# Nanobody substitutions against an FtsK gamma domain-containing protein

A glutamate at the end of a helix, with its negative charge lying beside a group of leucines, is the most distinctive residue of this largely helical site. The target is an FtsK gamma domain-containing protein from Vibrionaceae, possibly represented by one domain, and the binder is a nanobody. All structures and effects reported here are computed predictions, not measurements.

Target sequence: MNHDDLMMKLEQREQRILNQVVVGLSEREVFGTSAIQRLCRIGYNFARRIVELGVSEGLFCSVNDYQFSLTEQGKALSEKIKNQQKQPL

Starting nanobody: EVQLQASGGGLVQAGGSLRLSCAASGRTYGTYAMAWFRQAPGKEREFVTAINRFGIPMSYTDSVKGRFTISRDNAKNTVYLEMNSLKPEDTAVYYCATMYGGGPSAYQDPSAYQYWGQGTQVTVSS

Predicted starting complex, target first:
Amino acid sequence: MNHDDLMMKLEQREQRILNQVVVGLSEREVFGTSAIQRLCRIGYNFARRIVELGVSEGLFCSVNDYQFSLTEQGKALSEKIKNQQKQPL
Amino acid sequence: EVQLQASGGGLVQAGGSLRLSCAASGRTYGTYAMAWFRQAPGKEREFVTAINRFGIPMSYTDSVKGRFTISRDNAKNTVYLEMNSLKPEDTAVYYCATMYGGGPSAYQDPSAYQYWGQGTQVTVSS
Repeated sequence: MNHDDLMMKLEQREQRILNQVVVGLSEREVFGTSAIQRLCRIGYNFARRIVELGVSEGLFCSVNDYQFSLTEQGKALSEKIKNQQKQPL
Repeated sequence: EVQLQASGGGLVQAGGSLRLSCAASGRTYGTYAMAWFRQAPGKEREFVTAINRFGIPMSYTDSVKGRFTISRDNAKNTVYLEMNSLKPEDTAVYYCATMYGGGPSAYQDPSAYQYWGQGTQVTVSS
């Protein structure tokens, strides 16, 4: 596997994890890395990276150093995924 | 490096519609956003809209809100701009652009983008 293939797979995994977070934590007013760790069964360092990506992609906003919430874009992504999961047959 | 090809422009009467495409090839991973800019004759290039990697629009410039819709097809590495209710003021060369990395506040600034398509002409007659 060359470097480009590895980087693409890592990006795809990060995107899948972010999709899980915006769906699984959509009912939370705030959340931290521990909620992400439990939901996605990942370690702290990877959960921190997911938080950093969510903020940089505009899906999360920081409430304080340890708590985050979904932005309107994060909520929109959650609804998009939920609607795709509800499609008939 | 990533390469962008914009297409779908043309001549249309006011009130009409066009759909622009921006196809990406080469290294497509690591990009922050895909954006549309436009440049009318004698004017500076201006931000129109952008979409993140998750297919969620980031913003629209005020003059196109409700008329233009950005979307993307991840399987084709292609971003679309559906332009409805076109006005003569929309006449411009439309450019798609992207950047490796970036941040939330940079995406509206054309100087933040390193990679640009060659543009597609949109002309709206009254």

Numbering is sequential along each chain and follows no antibody scheme. The glutamate is target Glu57, and at the start it forms a salt bridge with Arg53 in the nanobody's CDR2. Every substitution is in the nanobody, and each mutant is built on and compared with the baseline, the best design so far.

## 1. R53F

Per the model, binding after R53F moves sharply downward. Binder Arg53 forms salt bridges with target Glu11 and Glu57 and also lies against Glu11. Phenylalanine offers these carboxylates no positive charge, which probably explains the loss. The mutant cannot be placed reliably on the target, so its contacts are unknown.

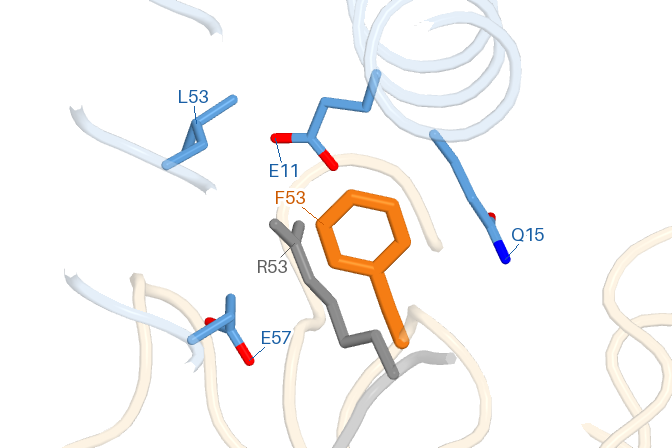
R53F near target Glu11, Gln15, Leu53 and Glu57, with the old side chain gray, the new one orange and target residues blue. The close-ups each come from a single predicted structure, whose polar contacts are dashed; the text goes by what most predictions agree on, which may be fewer bonds.

## 2. G101F

Where G101F is made, predicted affinity falls steeply. Binder Gly101, in CDR3, has no persistent target contact, and the mutant's position is uncertain. Contacts do not explain this result, although a ring in place of a flexible glycine could reshape the loop.

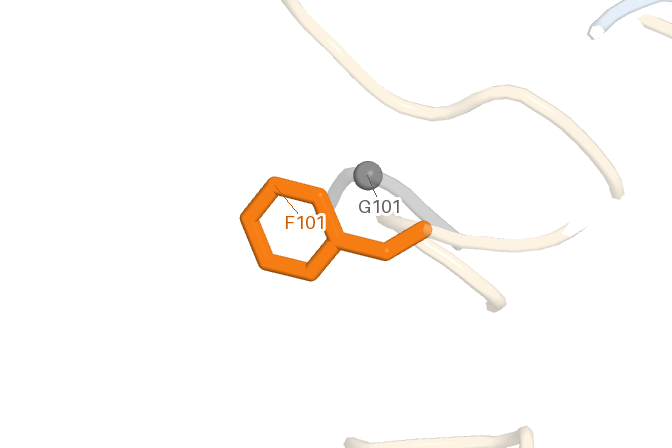
G101F, with no target residue close enough to be drawn.

## 3. Y32G

Computed for Y32G: weaker binding to the target. Binder Tyr32, in CDR1, forms a hydrogen bond to the backbone of target Ser56. Glycine removes the whole side chain, and the complex becomes ill defined. Either the lost bond or the lost bulk could be responsible.

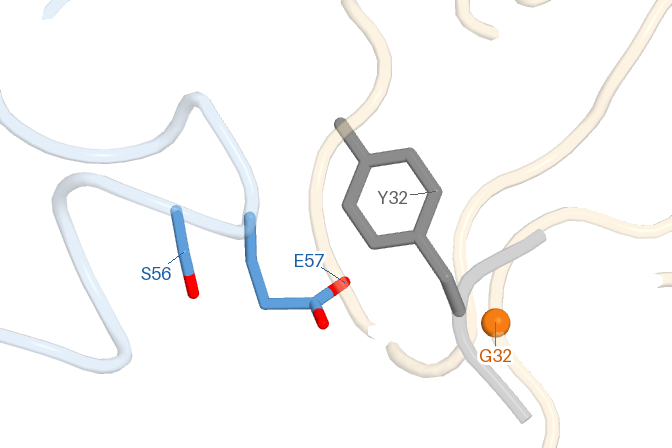
Y32G near target Ser56 and Glu57.

## 4. Y32H

Binding after Y32H is predicted to be weaker, with no dependable placement. Histidine keeps a ring and can form hydrogen bonds, but it is shorter than tyrosine and may not reach the backbone of target Ser56.

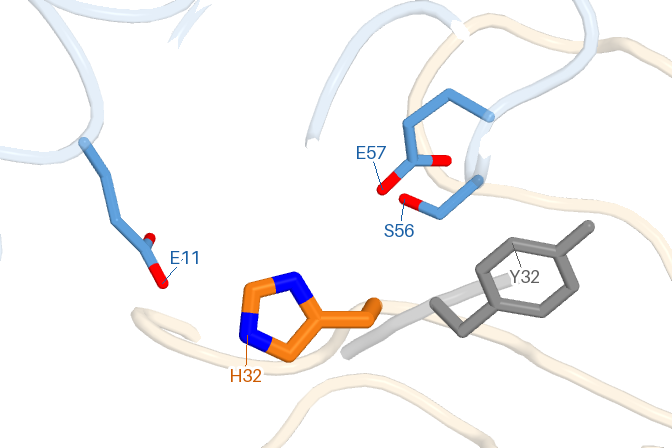
Y32H near target Glu11, Ser56 and Glu57.

## 5. R53F and M58V

With R53F and M58V together, modelled binding drops a long way, and no clear complex emerges. Binder Met58, in CDR2, only grazes target Gln73. Removing Arg53 and its salt bridges is already very costly alone, so this mutant says little about valine at 58.

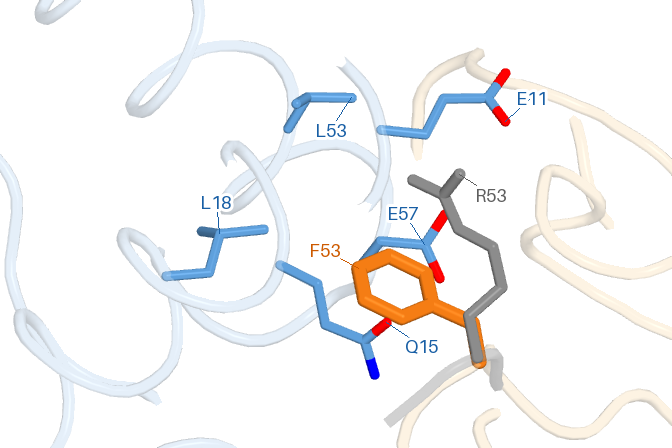
The R53F substitution of this mutant near target Glu11, Gln15, Leu18, Leu53 and Glu57.

## 6. F54I and I56L

Where F54I and I56L are combined, expected affinity declines greatly. In CDR2, binder Phe54 nestles among target Gln15, Leu18, Glu57, Leu59 and Leu77, while Ile56 rests against Gln73, Ala76 and Leu77. Both replacements are hydrophobic, yet the mutant's placement is unresolved. This patch seems to need a particular shape, though neither substitution is tested separately.

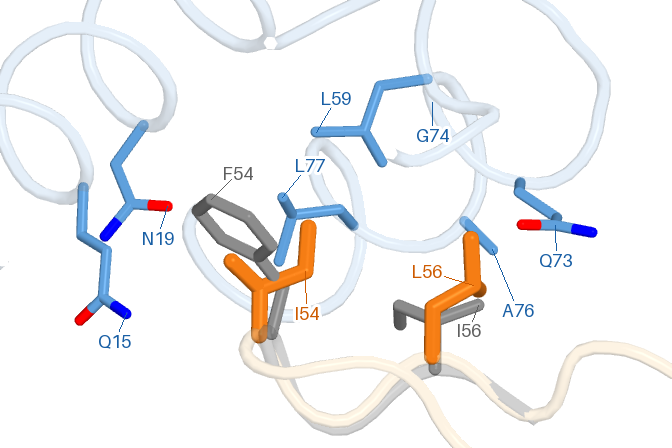
F54I and I56L laid onto the earlier design's pose, near target Gln15, Asn19, Leu59, Gln73, Gly74, Ala76 and Leu77.

## 7. R53F and Y107F

Computed for R53F with Y107F: much weaker binding, in an uncertain orientation. Binder Tyr107, in CDR3, has no regular partner on the target. The missing charge at 53 is again a sufficient likely cause, and removing the hydroxyl at 107 does not compensate.

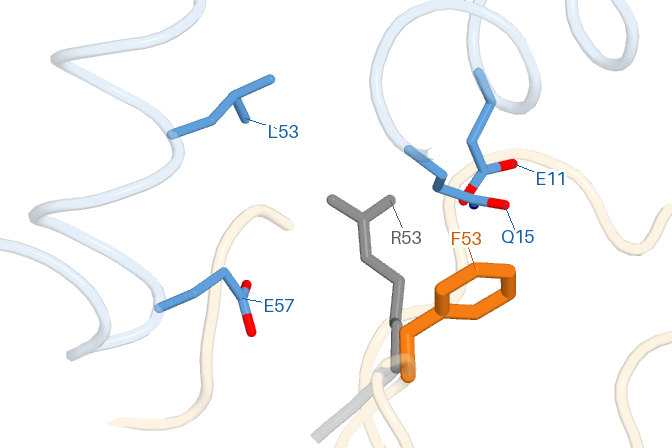
The R53F substitution of this mutant near target Glu11, Gln15, Leu53 and Glu57.

## 8. Y29H

Binding after Y29H is predicted to be far weaker. Binder Tyr29, in CDR1, forms a hydrogen bond to target Asp4 and lies across Asp4, Met7 and Met8. Methionines suit a broad aromatic face, and the smaller, more polar histidine probably covers them poorly. Its actual contacts cannot be established.

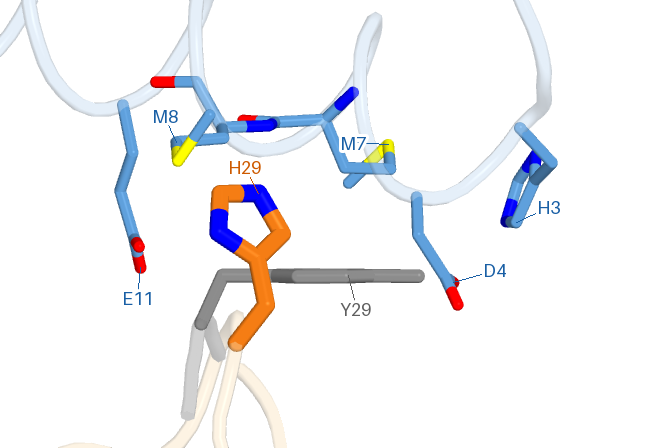
Y29H near target His3, Asp4, Met7, Met8 and Glu11.

## 9. Y32D

Per the model, Y32D moves binding steeply downward and leaves the complex undefined. Like glycine and histidine, aspartate lacks tyrosine's reach toward target Ser56. It also brings a negative charge near target Glu57, which may explain why it fares worse than either.

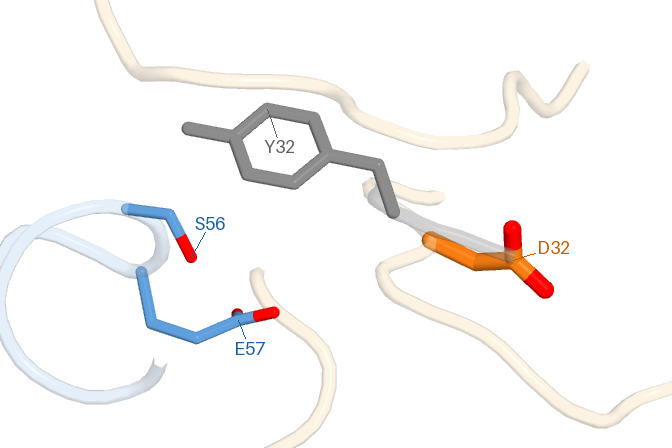
Y32D near target Ser56 and Glu57.

## 10. Y29R

Where Y29R is made, computed affinity falls heavily. Arginine could in principle pair with target Asp4, but no trustworthy arrangement is found. Together with Y29H, this suggests that a polar partner for Asp4 cannot replace the tyrosine ring over target Met7 and Met8.

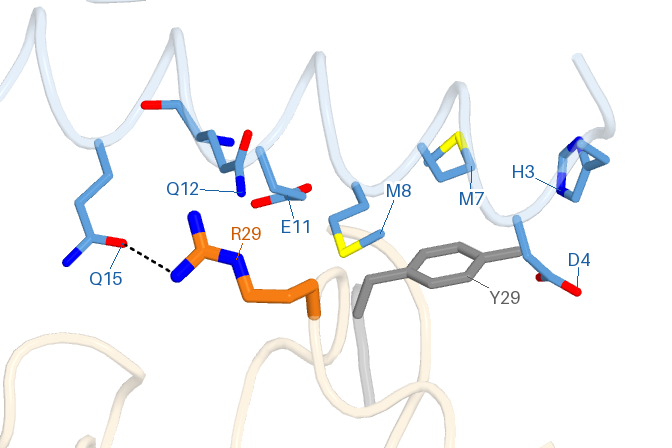
Y29R near target His3, Asp4, Met7, Met8, Glu11, Gln12 and Gln15.

## 11. Y29F and G30V

Computed for Y29F with G30V: weaker binding, without a settled placement. Phenylalanine keeps the ring but loses the hydroxyl available to target Asp4. Valine may crowd the hydrogen bond from the backbone of binder Gly30 to target Glu11. The decline is smaller than with histidine or arginine at 29, consistent with the ring mattering, but the two effects cannot be separated.

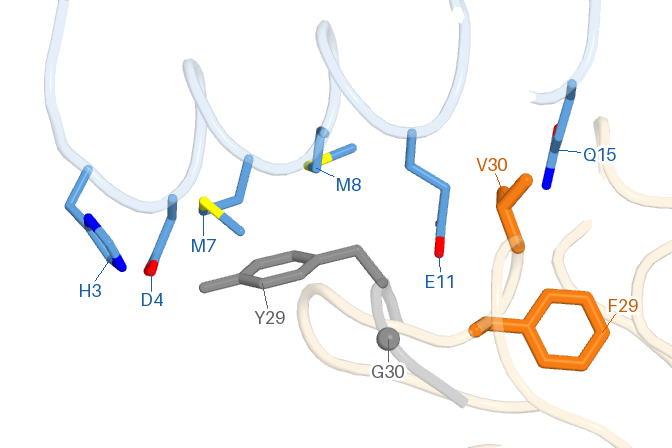
Y29F and G30V laid onto the earlier design's pose, near target His3, Asp4, Met7, Met8, Glu11 and Gln15.

## 12. G101F and Y107F

Binding after G101F and Y107F is predicted to be about the same. Neither position engages the target consistently before or after, although binder Arg53 gains packing against target Glu57. Since G101F alone is very costly, Y107F appears to offset it, for reasons the contacts leave unclear. The baseline remains the starting design.

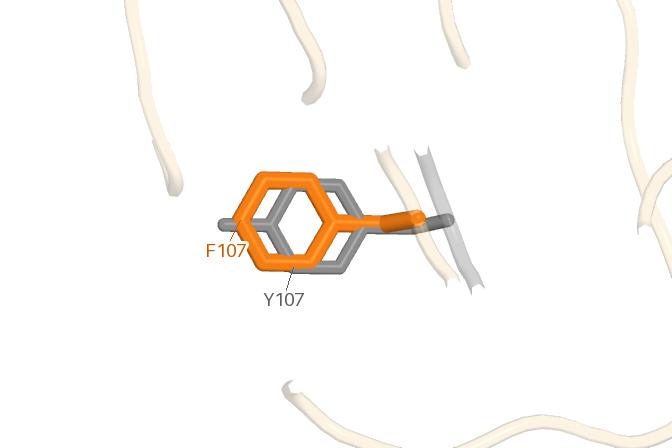
The Y107F substitution of this mutant, with no target residue close enough to be drawn.

## 13. M58V and Y107F

With M58V and Y107F together, modelled binding moves sharply upward. Binder Val58 brushes target Glu57 as well as Gln73, and Phe107 now makes light contact with target Ser56, Glu57 and Gly58. Elsewhere, binder Tyr32 loses its hydrogen bond to Ser56 but settles against target Leu53, while Arg53 gains packing on target Glu57 and Phe54 on target Asn19.

A shorter side chain at 58 and a less polar ring at 107 may let the loops sit closer around Glu57, though neither can be credited alone. The lost hydrogen bond also suggests that Tyr32 contributes through its size. Both substitutions are carried into the new baseline.

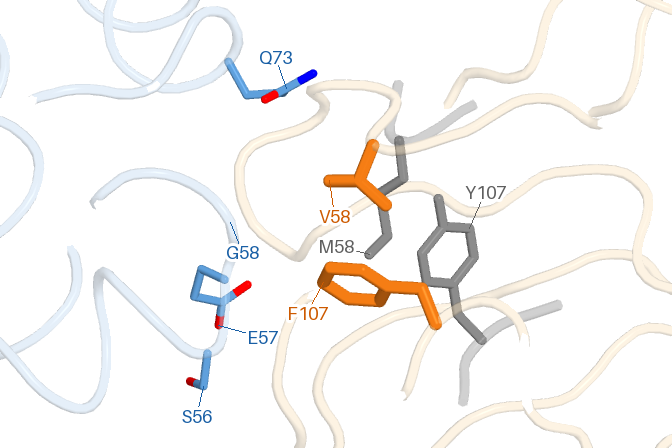
M58V and Y107F near target Ser56, Glu57, Gly58 and Gln73.

## 14. I56V and G103E

Where I56V and G103E are combined, expected affinity plunges and the orientation becomes uncertain. Valine offers one carbon less to target Gln73, Ala76 and Leu77. Binder Gly103, in CDR3, just skims target Ser56, and glutamate there adds bulk and negative charge to a loop facing an acidic site. Either change could be responsible.

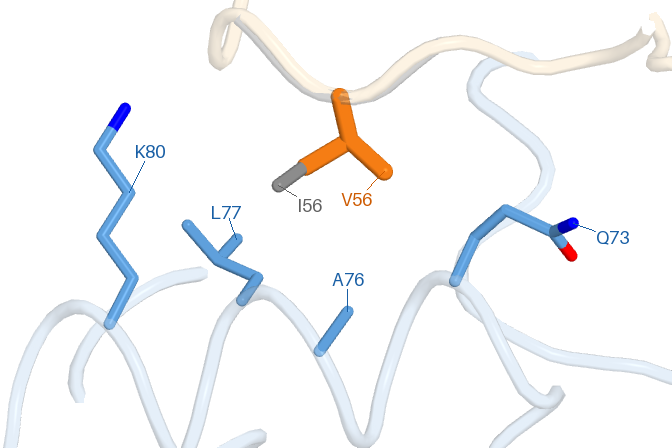
The I56V substitution of this mutant laid onto the earlier design's pose, near target Gln73, Ala76, Leu77 and Lys80.

## 15. Y29E

Computed for Y29E: far weaker binding, with no reliable complex. Binder Tyr29 still covers target Asp4, Met7 and Met8 in the baseline. Glutamate might repel Asp4, but arginine is also very costly here, so loss of the large ring is the likelier shared cause.

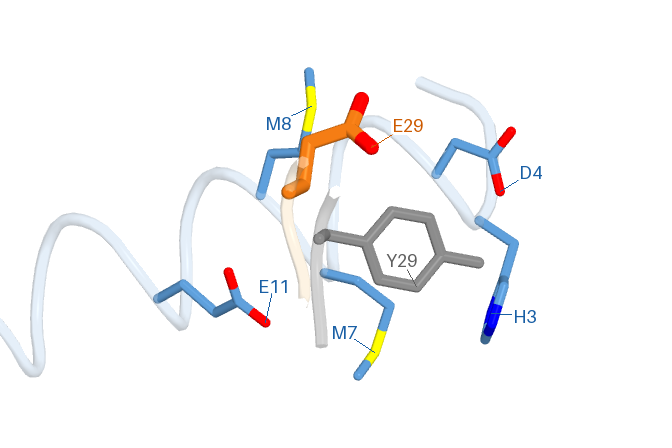
Y29E laid onto the earlier design's pose, near target His3, Asp4, Met7, Met8 and Glu11.

## 16. A106E

Binding after A106E is predicted to be much weaker. Binder Ala106, in CDR3, makes no lasting target contact and the mutant's placement is doubtful, so contacts give no explanation. The added charge may disturb the loop or be repelled by the acidic site.

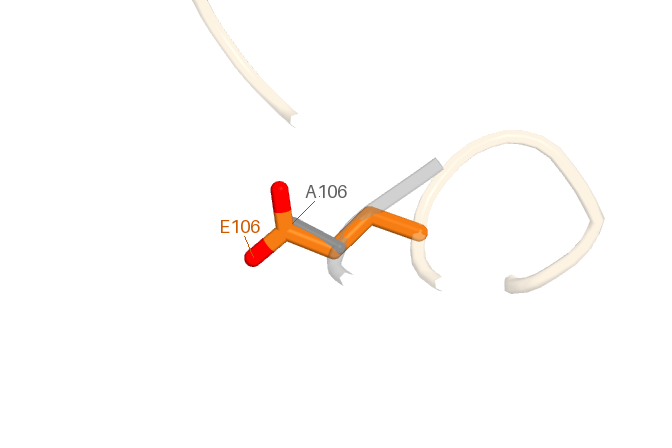
A106E, with no target residue close enough to be drawn.

## 17. P104S

Per the model, P104S moves binding strongly upward. In the baseline, binder Pro104 in CDR3 rests on target Val55, whereas serine only grazes target Ser56. Binder Tyr32 also leaves target Leu53, and Phe54 leaves target Asn19. These losses do not explain the gain, but removing proline's backbone constraint may let CDR3 adopt a better shape. P104S joins the baseline.

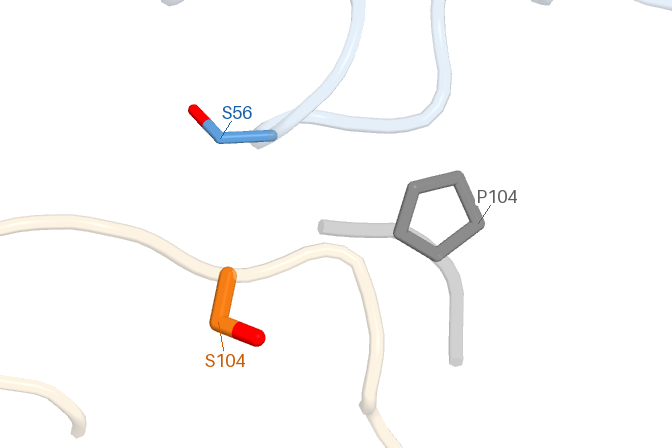
P104S near target Ser56, with the old binder laid onto the new pose.

## 18. N52Q

Where N52Q is made, predicted affinity falls markedly. Binder Asn52, in CDR2, sits against target Glu57 and forms a hydrogen bond to its backbone. Glutamine has the same amide on a longer stem, which probably overshoots this partner, although its contacts remain unresolved. The baseline is unchanged.

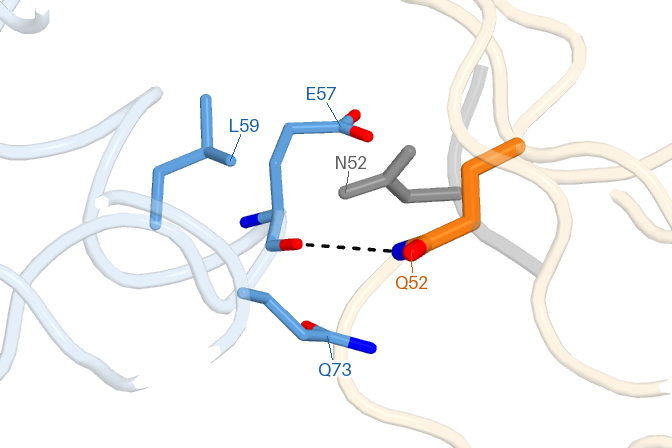
N52Q near target Glu57, Leu59 and Gln73.

## The overall best design

The best design carries M58V, P104S and Y107F. It is predicted to bind far more tightly than the starting nanobody, through a confidently modelled interface.

Final sequence: EVQLQASGGGLVQAGGSLRLSCAASGRTYGTYAMAWFRQAPGKEREFVTAINRFGIPVSYTDSVKGRFTISRDNAKNTVYLEMNSLKPEDTAVYYCATMYGGGSSAFQDPSAYQYWGQGTQVTVSS

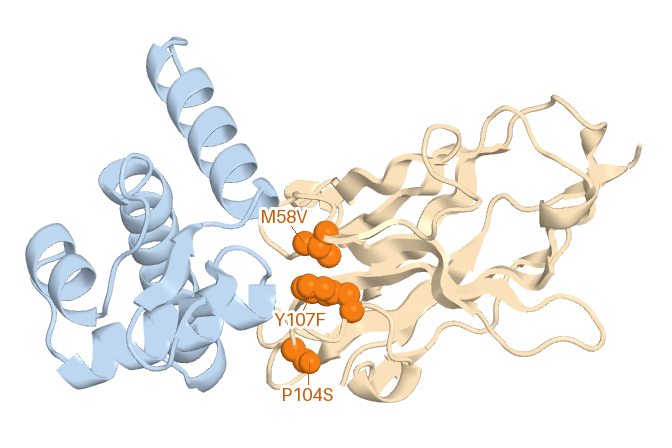
The whole final complex, with the target pale blue, the binder pale orange and the side chains that differ from the start as orange spheres.

## What the predictions favor

The predictions favor a binder that surrounds target Glu57. A short amide at binder position 52 bonds to its backbone, and arginine at 53 supplies a salt bridge, packing and a backbone hydrogen bond. Phenylalanine at 107 lies against both Glu57 and Gly58.

Hydrophobic contacts flank this center. Binder Phe54 covers target Leu18, Leu59 and Leu77 along with Gln15 and Glu57, and its backbone bonds to Lys80. Binder Ile56 meets target Gln73, Ala76 and Leu77. On the target's first helix, the predictions favor tyrosine at binder position 29 over Asp4, Met7 and Met8, with the backbone of the neighboring Gly30 bonded to Glu11.

Supporting binder positions favor serine over proline at 104, valine at 58 in combination with Phe107, and tyrosine at 32 over the smaller residues tried. The changes to avoid are removing the charge at 53, lengthening 52, placing histidine or a charged residue at 29, and reshaping the 54 and 56 pair. Every mutant that adds an acidic residue is also predicted to bind far more weakly, even when that residue replaces one with no direct contact.